Researcher: The target is a bacterial TrpR-like protein: MVKIGKKEKNGELYKAILQLKDEQECYDFFQDLCTVSELRSMEQRFEVASLLDDGMIYNDILERTGASSATISRVNRSLSYGTGAYEKLFRRIKRKQDDEPV

The starting nanobody, numbered sequentially like the target, is: QVQLQESGGGLVQPGGSLRLSCAASGFTLSRYTLYWVRQAPEKGLEWVSTIRRLFGRIYYKDSVKGRFTVSRDNAKNTLYLQMNSLKPEDAAQYYCATTRRVRGQISRYRGQGTQVTVSS

Predicted structure:
């Protein structure tokens, strides 16, 4: 029997995000949706995730991003034990880069 | 089978220039994040620059910024470091390197290095 206990997601937000067409639209939307602090935190967490995926060690990530060791550790846990979304997305991004002419 | 081969080191006077090359075999450079690191005698490895596999972003250590330029030639599978305005403190064995993360474990590959000597 699967335990049912987590909150349902708000699907309307994710459906709306899927309508964004380019990087500028994404930035404008998140600027309006988020406080400045929230936006910077999301950008920092994504950068940390990408550097961890590169195999960069914590001290170097801290120096480069200014993220706390607690933040780096949380992001690392999400990368290793989360939904797999980071790994899937990074693979997709790299495949698109490899398929495009320079 | 996976190898990195540095070349282009030598003796140069302060203010001079050198271009280092790092040729890869057994893997495609553009699929990995690549580093230039250096080691002077009796010192640890020092990071110099990075070229990221995602989005191709390039980072430099502050002390070399504006003097060193990293580039990559994907057709030749070769990483370059153009070093201008060389100073005595730049003298070191220079290595190109990559790191990989597999199932939470980090492994590192680097070449044998090439020696840069700066003397007056």
């Amino acid at each position: 029997m699967v335990k049912i206990g987590k909150k349902e997601k708000n699907g309307e937000l994710y459906k709306a995000i899927l309508q964004l067409k380019d990087e500028q639209e994404c930035y404008d939307f998140f600027q309006d949706l988020c406080t400045v602090s929230e936006l910077r935190s999301m950008e920092q967490r994504f950068e940390v995730a990408s550097l961890l995926d590169d195999g960069m060690i914590y001290n170097d990530i801290l120096e480069r991003t200014g993220a706390s060791s607690a933040t780096i550790s949380r992001v690392n846990r999400s990368l290793s034990y989360g939904t797999g979304a980071y790994e899937k997305l990074f693979r997709r991004i790299k495949r698109k880069q490899d398929d495009e002419p320079v | 089978q996976v190898q990195l081969q540095e070349s282009g080191g030598g003796l140069v006077q302060p203010g001079g220039s050198l271009r280092l090359s790092c040729a890869a075999s057994g893997f495609t450079l553009s699929r990995y994040t690549l580093y230039w690191v250096r080691q002077a005698p009796e010192k640890g490895l020092e990071w110099v620059s990075t070229i990221r596999r995602l989005f191709g972003r390039i980072y430099y250590k502050d002390s070399v910024k504006g003097r060193f330029t990293v580039s990559r030639d994907n057709a030749k599978n070769t990483l370059y470091l153009q070093m201008n305005s060389l100073k005595p403190e730049d003298a070191a064995q220079y290595y190109c390197a990559t790191t990989r993360r597999v199932r939470g474990q980090i492994s590192r590959y680097r070449g044998q290095g090439t020696q840069v000597t700066v003397s007056s």

Modeller: All structures and binding effects here are computed, not measured.

Researcher: What does Tyr59Asp + Thr99Arg do to the binder? Tyr59 rests against target Arg64, and Thr99 hydrogen-bonds to the backbone of target Asp54.

Modeller: It is predicted to be neutral, so the starting design remains the parent. Asp59 forms a salt bridge with target Arg64, and Arg99 bonds to the target's Gly55 backbone. A lost bond to target Gln97 may offset any gain.

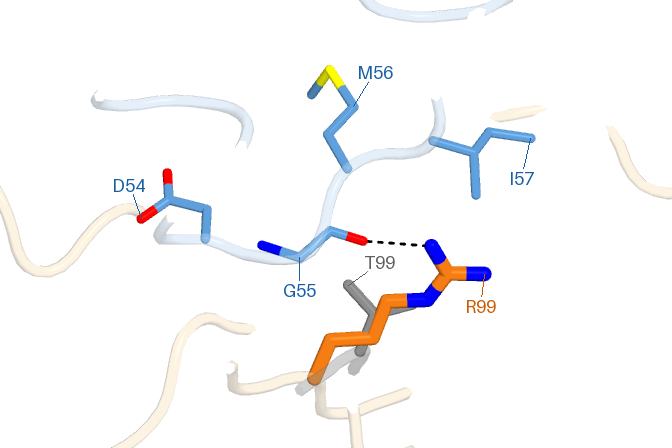
Thr99Arg near target Asp54 and Gly55, with the old side chain gray, the new one orange and target residues blue. Here and below, any dashes link polar atoms that lie close in one sampled model; the text follows the consensus of the predictions, so the two can differ.

Researcher: And Arg52Lys + Arg53Glu? Arg52 contacts target Ser50, Leu51 and Asp54, while Arg53 pairs with target Asp53.

Modeller: This variant is predicted to bind more weakly and is dropped. It cannot be placed reliably, but glutamate beside a target aspartate plausibly brings repulsion.

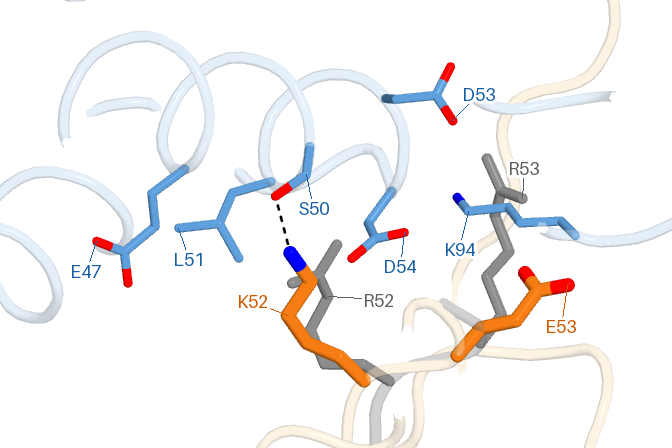
Arg52Lys + Arg53Glu near target Ser50, Asp53 and Asp54.

Researcher: What about Arg52Thr + Ile106Val, replacing the same Arg52 and an isoleucine lying against target Gly55?

Modeller: The pair is predicted to be beneficial and gives the new parent. Thr52 keeps only the contact with target Leu51, and Val106 grazes target Gly55. Binder Leu54 gains backbone bonds to target Asp54 and Gln97, so smaller side chains may let the loop settle better.

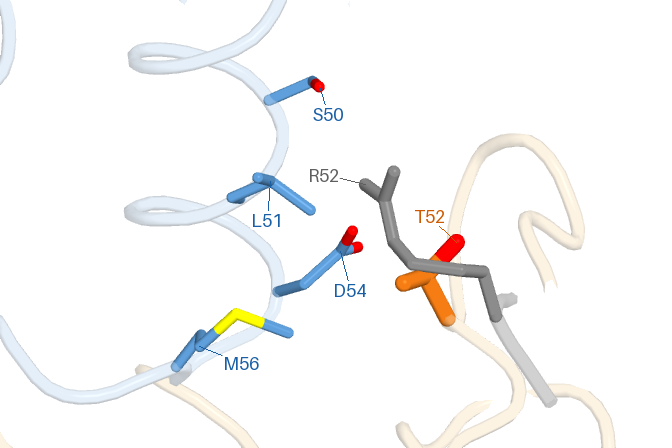
Arg52Thr near target Ser50, Leu51 and Asp54.

Researcher: Ser30Asn + Thr99Ser? Ser30's backbone bonds to target Lys94, and Thr99 to the target's Asp54 backbone.

Modeller: Together they are predicted to improve binding, and both carry forward. Asn30 adds hydrogen bonds to target Lys94 and Asp98, while Ser99 switches to the target's Gly55 backbone. The amide's longer reach may contribute.

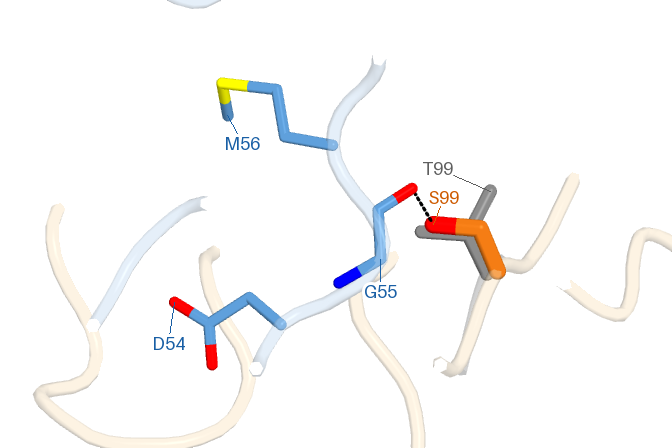
Thr99Ser near target Asp54 and Gly55.

Researcher: How does Asn30Tyr + Ser99Gln fare, replacing the residues that make those bonds?

Modeller: It is predicted to be strongly deleterious, so the parent stays. Tyr30 trades its polar contacts for packing on target Val102, and Gln99 bonds to the target's Asp54 backbone. The added bulk may shift the binder, whose Arg53 and Leu54 lose contacts with that aspartate.

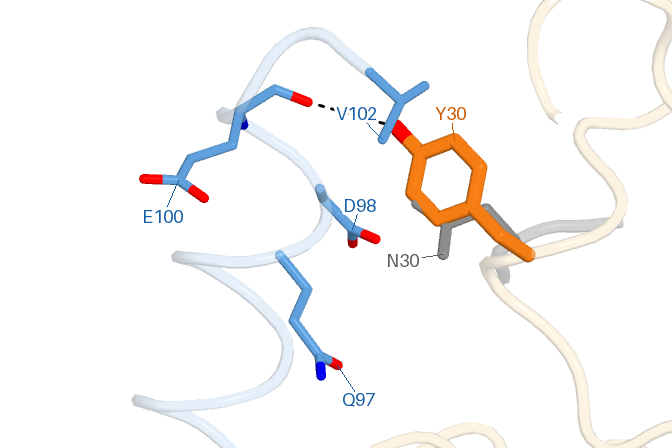
Asn30Tyr near target Asp98 and Val102, with the old binder overlaid on the new pose.

Researcher: Arg57Met + Tyr59Phe? Arg57 hydrogen-bonds to target Ser50, and Tyr59 leans on target Arg64.

Modeller: These mutations are predicted to be harmless, but are not kept. Met57 lies against target Leu51, perhaps compensating for the lost bond. Phe59 still meets target Arg64, suggesting that the hydroxyl is dispensable.

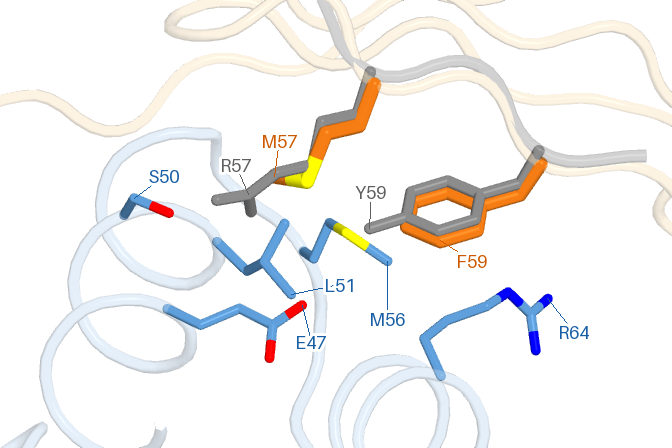
Arg57Met + Tyr59Phe near target Ser50, Leu51 and Arg64.

Researcher: What of Asn30Tyr + Tyr59Glu? Asn30 bonds to target Lys94 and Asp98, and Tyr59 touches target Arg64.

Modeller: That is predicted to impair binding and is set aside. Tyr30 packs against those partners instead and bonds to the target's Gln97 backbone. Glu59 pairs with target Arg64 but approaches target Glu47. Repulsion there, or losing the asparagine's bonds, could be responsible.

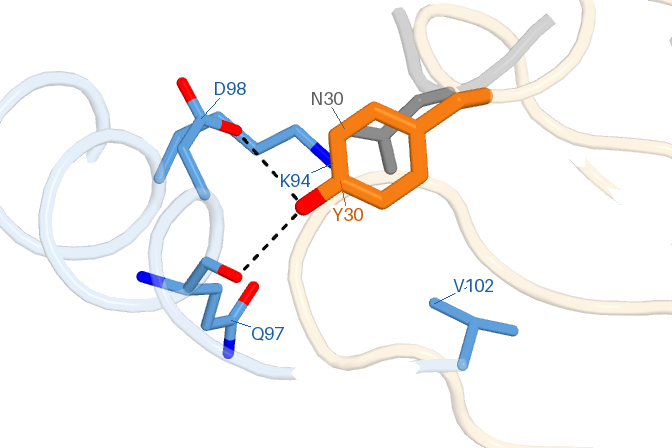
Asn30Tyr near target Lys94, Gln97 and Asp98.

Researcher: And Asn30Trp + Val106Ala, changing that asparagine and the valine against target Gly55?

Modeller: The variant is predicted to bind far more weakly than the parent. Ala106 retains its contact, but Trp30 only brushes target Asp98, and binder Arg53 loses its salt bridge to target Asp53. Those polar losses probably matter.

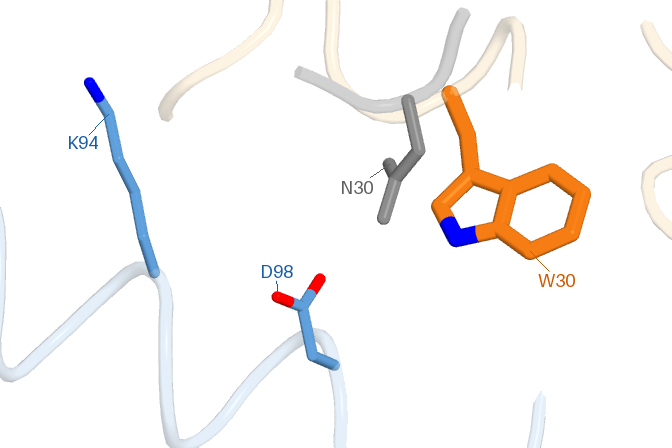
Asn30Trp near target Lys94 and Asp98.

Researcher: Arg53Ser + Arg101Asn? Arg53 pairs with target Asp53 and Asp54. Arg101 packs against target Asp53 and Leu79 and bonds to target Asn76 and Ser80.

Modeller: This is predicted to be very harmful, and neither is kept. Ser53 makes hydrogen bonds but no salt bridges, and Asn101 touches only target Gly55. Removing positive charge around an acidic patch is a likely cause.

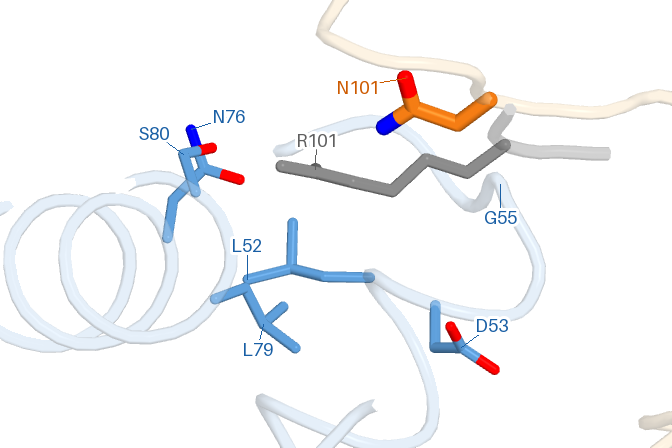
Arg101Asn near target Gly55, Asn76, Leu79 and Ser80.

Researcher: What happens with Phe55Gln + Arg57Ala? Phe55 sits among target Phe46, Ser50 and Ile93, and Arg57 bonds to that serine.

Modeller: They are predicted to impair binding severely, leaving the parent unchanged. No dependable binding arrangement emerges, though removing an aromatic ring from a largely hydrophobic patch could be costly.

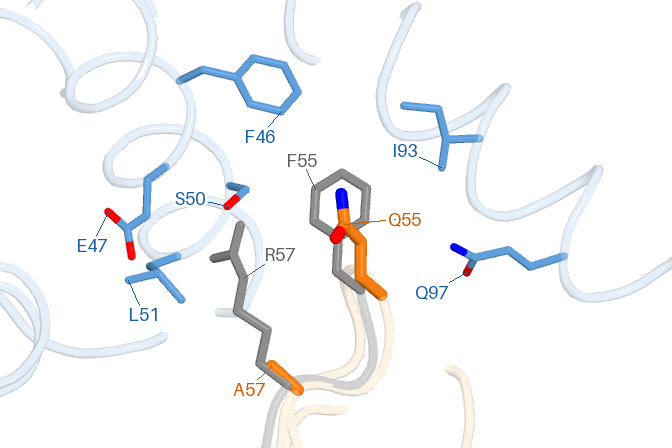
Phe55Gln + Arg57Ala overlaid on the parent's pose, near target Phe46, Ser50 and Ile93.

Researcher: Asn30Ser + Arg101Ser? Asn30 bonds to target Lys94 and Asp98, and Arg101 to target Asn76 and Ser80.

Modeller: The combination is predicted to be highly deleterious and is discarded. Ser30 keeps just its backbone bond, and Ser101 only skims the target. Serine seems too short to reach the former side-chain partners at either site.

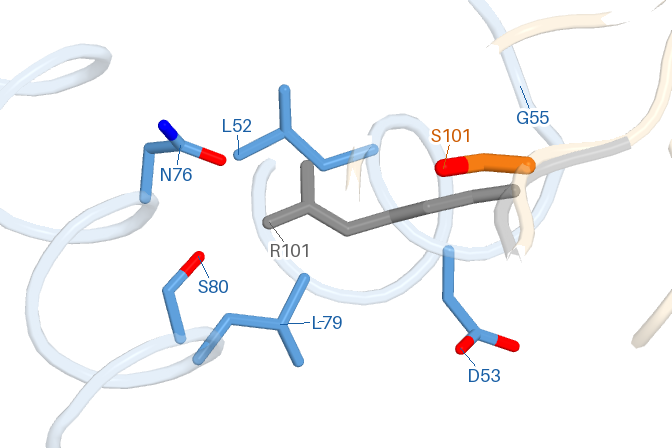
Arg101Ser near target Asp53, Asn76 and Ser80.

Researcher: How about Thr33Asn + Phe55Trp? Thr33 contacts target Asp54 and bonds to its backbone, while Phe55 lies against target Phe46 and Ile93.

Modeller: This variant is predicted to bind much more weakly, so the parent holds. Its placement is too uncertain for contacts to explain why, although both larger side chains might crowd their sites.

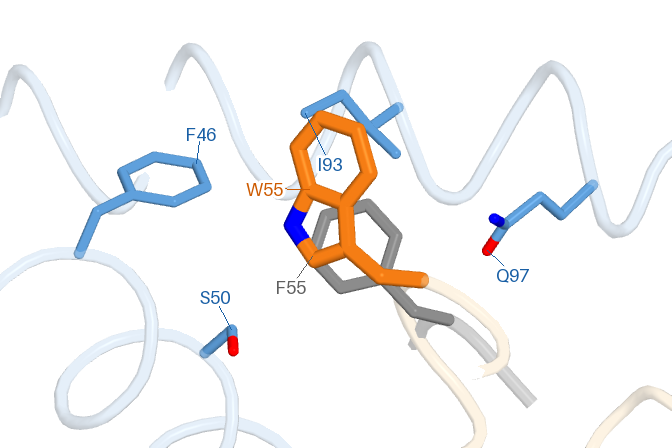
Phe55Trp near target Phe46, Ser50 and Ile93.

Researcher: Asn30Arg + Tyr59Trp? Again, Asn30 engages target Lys94 and Asp98, and Tyr59 target Arg64.

Modeller: It is predicted to bind more tightly and becomes the parent. Arg30 forms a salt bridge with target Asp98, despite nearby target Lys94. Trp59 spreads across target Leu51, Met56 and Arg64, and binder Arg57 exchanges target Ser50 for Glu47. Charge pairing and broader packing may both help.

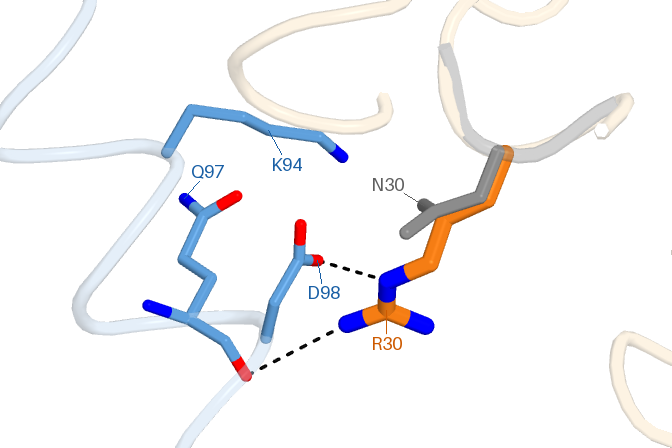
Asn30Arg near target Lys94 and Asp98.

Researcher: And Leu54Arg + Ser99His? Leu54 nestles against target Phe90, Ile93 and Lys94, and Ser99 bonds to the target's Gly55 backbone.

Modeller: The pair is predicted to be severely harmful and is dropped. There is no trustworthy pose, but arginine would put charge into a mostly nonpolar site, and histidine may be too bulky.

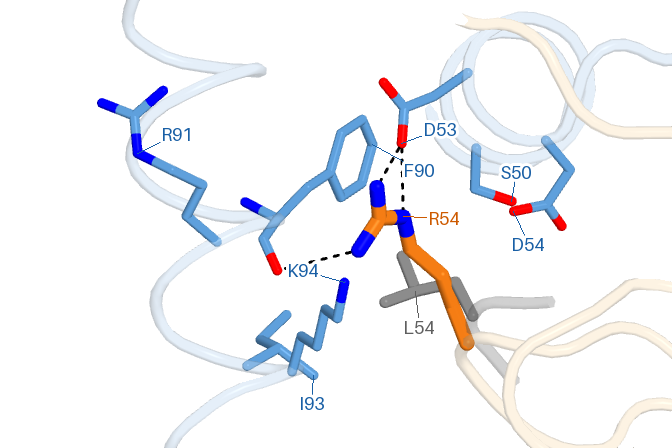
Leu54Arg near target Phe90, Ile93 and Lys94.

Researcher: Arg53Ile + Leu54Ser, replacing that leucine and the arginine paired with target Asp53 and Asp54?

Modeller: These are predicted to impair binding greatly and are not retained. Both new residues make backbone bonds to target Asp54 and Gln97, which apparently cannot replace the salt bridges and the leucine's hydrophobic packing.

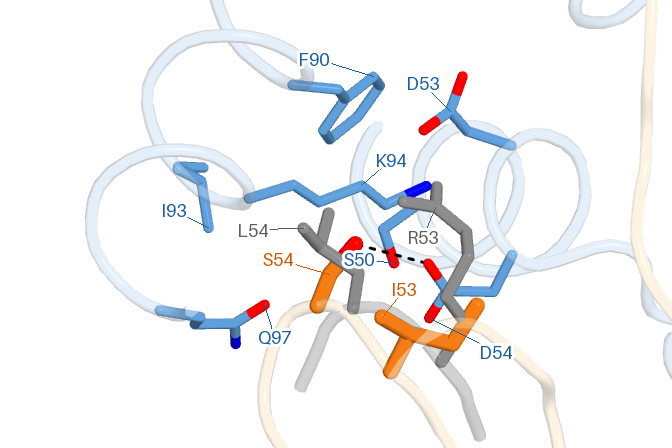
Arg53Ile + Leu54Ser near target Asp53, Asp54, Phe90 and Ile93.

Researcher: What about Arg53Tyr + Arg101Ser? Both arginines touch target Asp53, and Arg101 also reaches target Asn76, Leu79 and Ser80.

Modeller: This is predicted to be strongly deleterious. Tyr53 contacts target Lys94, Gln97 and Asp98, while Ser101 hardly meets the target. Again, the acidic patch loses both arginines, which probably explains the decline.

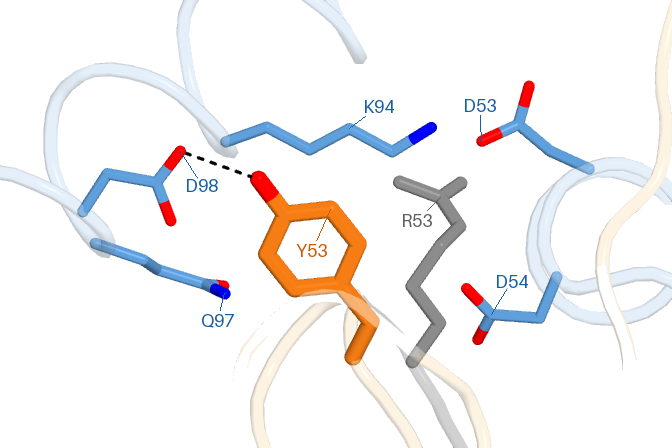
Arg53Tyr near target Asp53, Asp54, Lys94 and Asp98.

Researcher: Which variant is best overall?

Modeller: The one carrying Ser30Arg + Arg52Thr + Tyr59Trp + Thr99Ser + Ile106Val, which is predicted to bind far more tightly than the start: QVQLQESGGGLVQPGGSLRLSCAASGFTLRRYTLYWVRQAPEKGLEWVSTITRLFGRIWYKDSVKGRFTVSRDNAKNTLYLQMNSLKPEDAAQYYCATSRRVRGQVSRYRGQGTQVTVSS

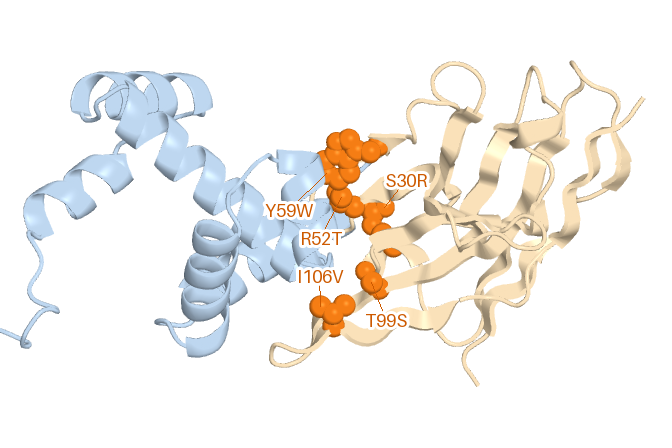
The final complex, with the target pale blue, the binder pale orange and side chains that differ from the start as orange spheres.

Researcher: So what does this target want from a binder?

Modeller: Mutations come in pairs, so individual roles are inferred. The predictions favor binder Arg53 against target Asp53 and Asp54, and binder Arg101 reaching target Asn76 and Ser80. Beside them, the binder's hydrophobic Leu54 and Phe55 cover target Phe46, Phe90 and Ile93.

Around that core, they favor arginine or asparagine at binder position 30 to reach target Asp98, a broad aromatic at 59, and compact residues at 33, 52, 99 and 106. They disfavor aromatics at 30, replacing the arginines at 53 and 101, and polar side chains at 54 or 55. A salt bridge alone is no guarantee: predicted binding improves in a variant that loses one at 52, and does not in those that add one at 59.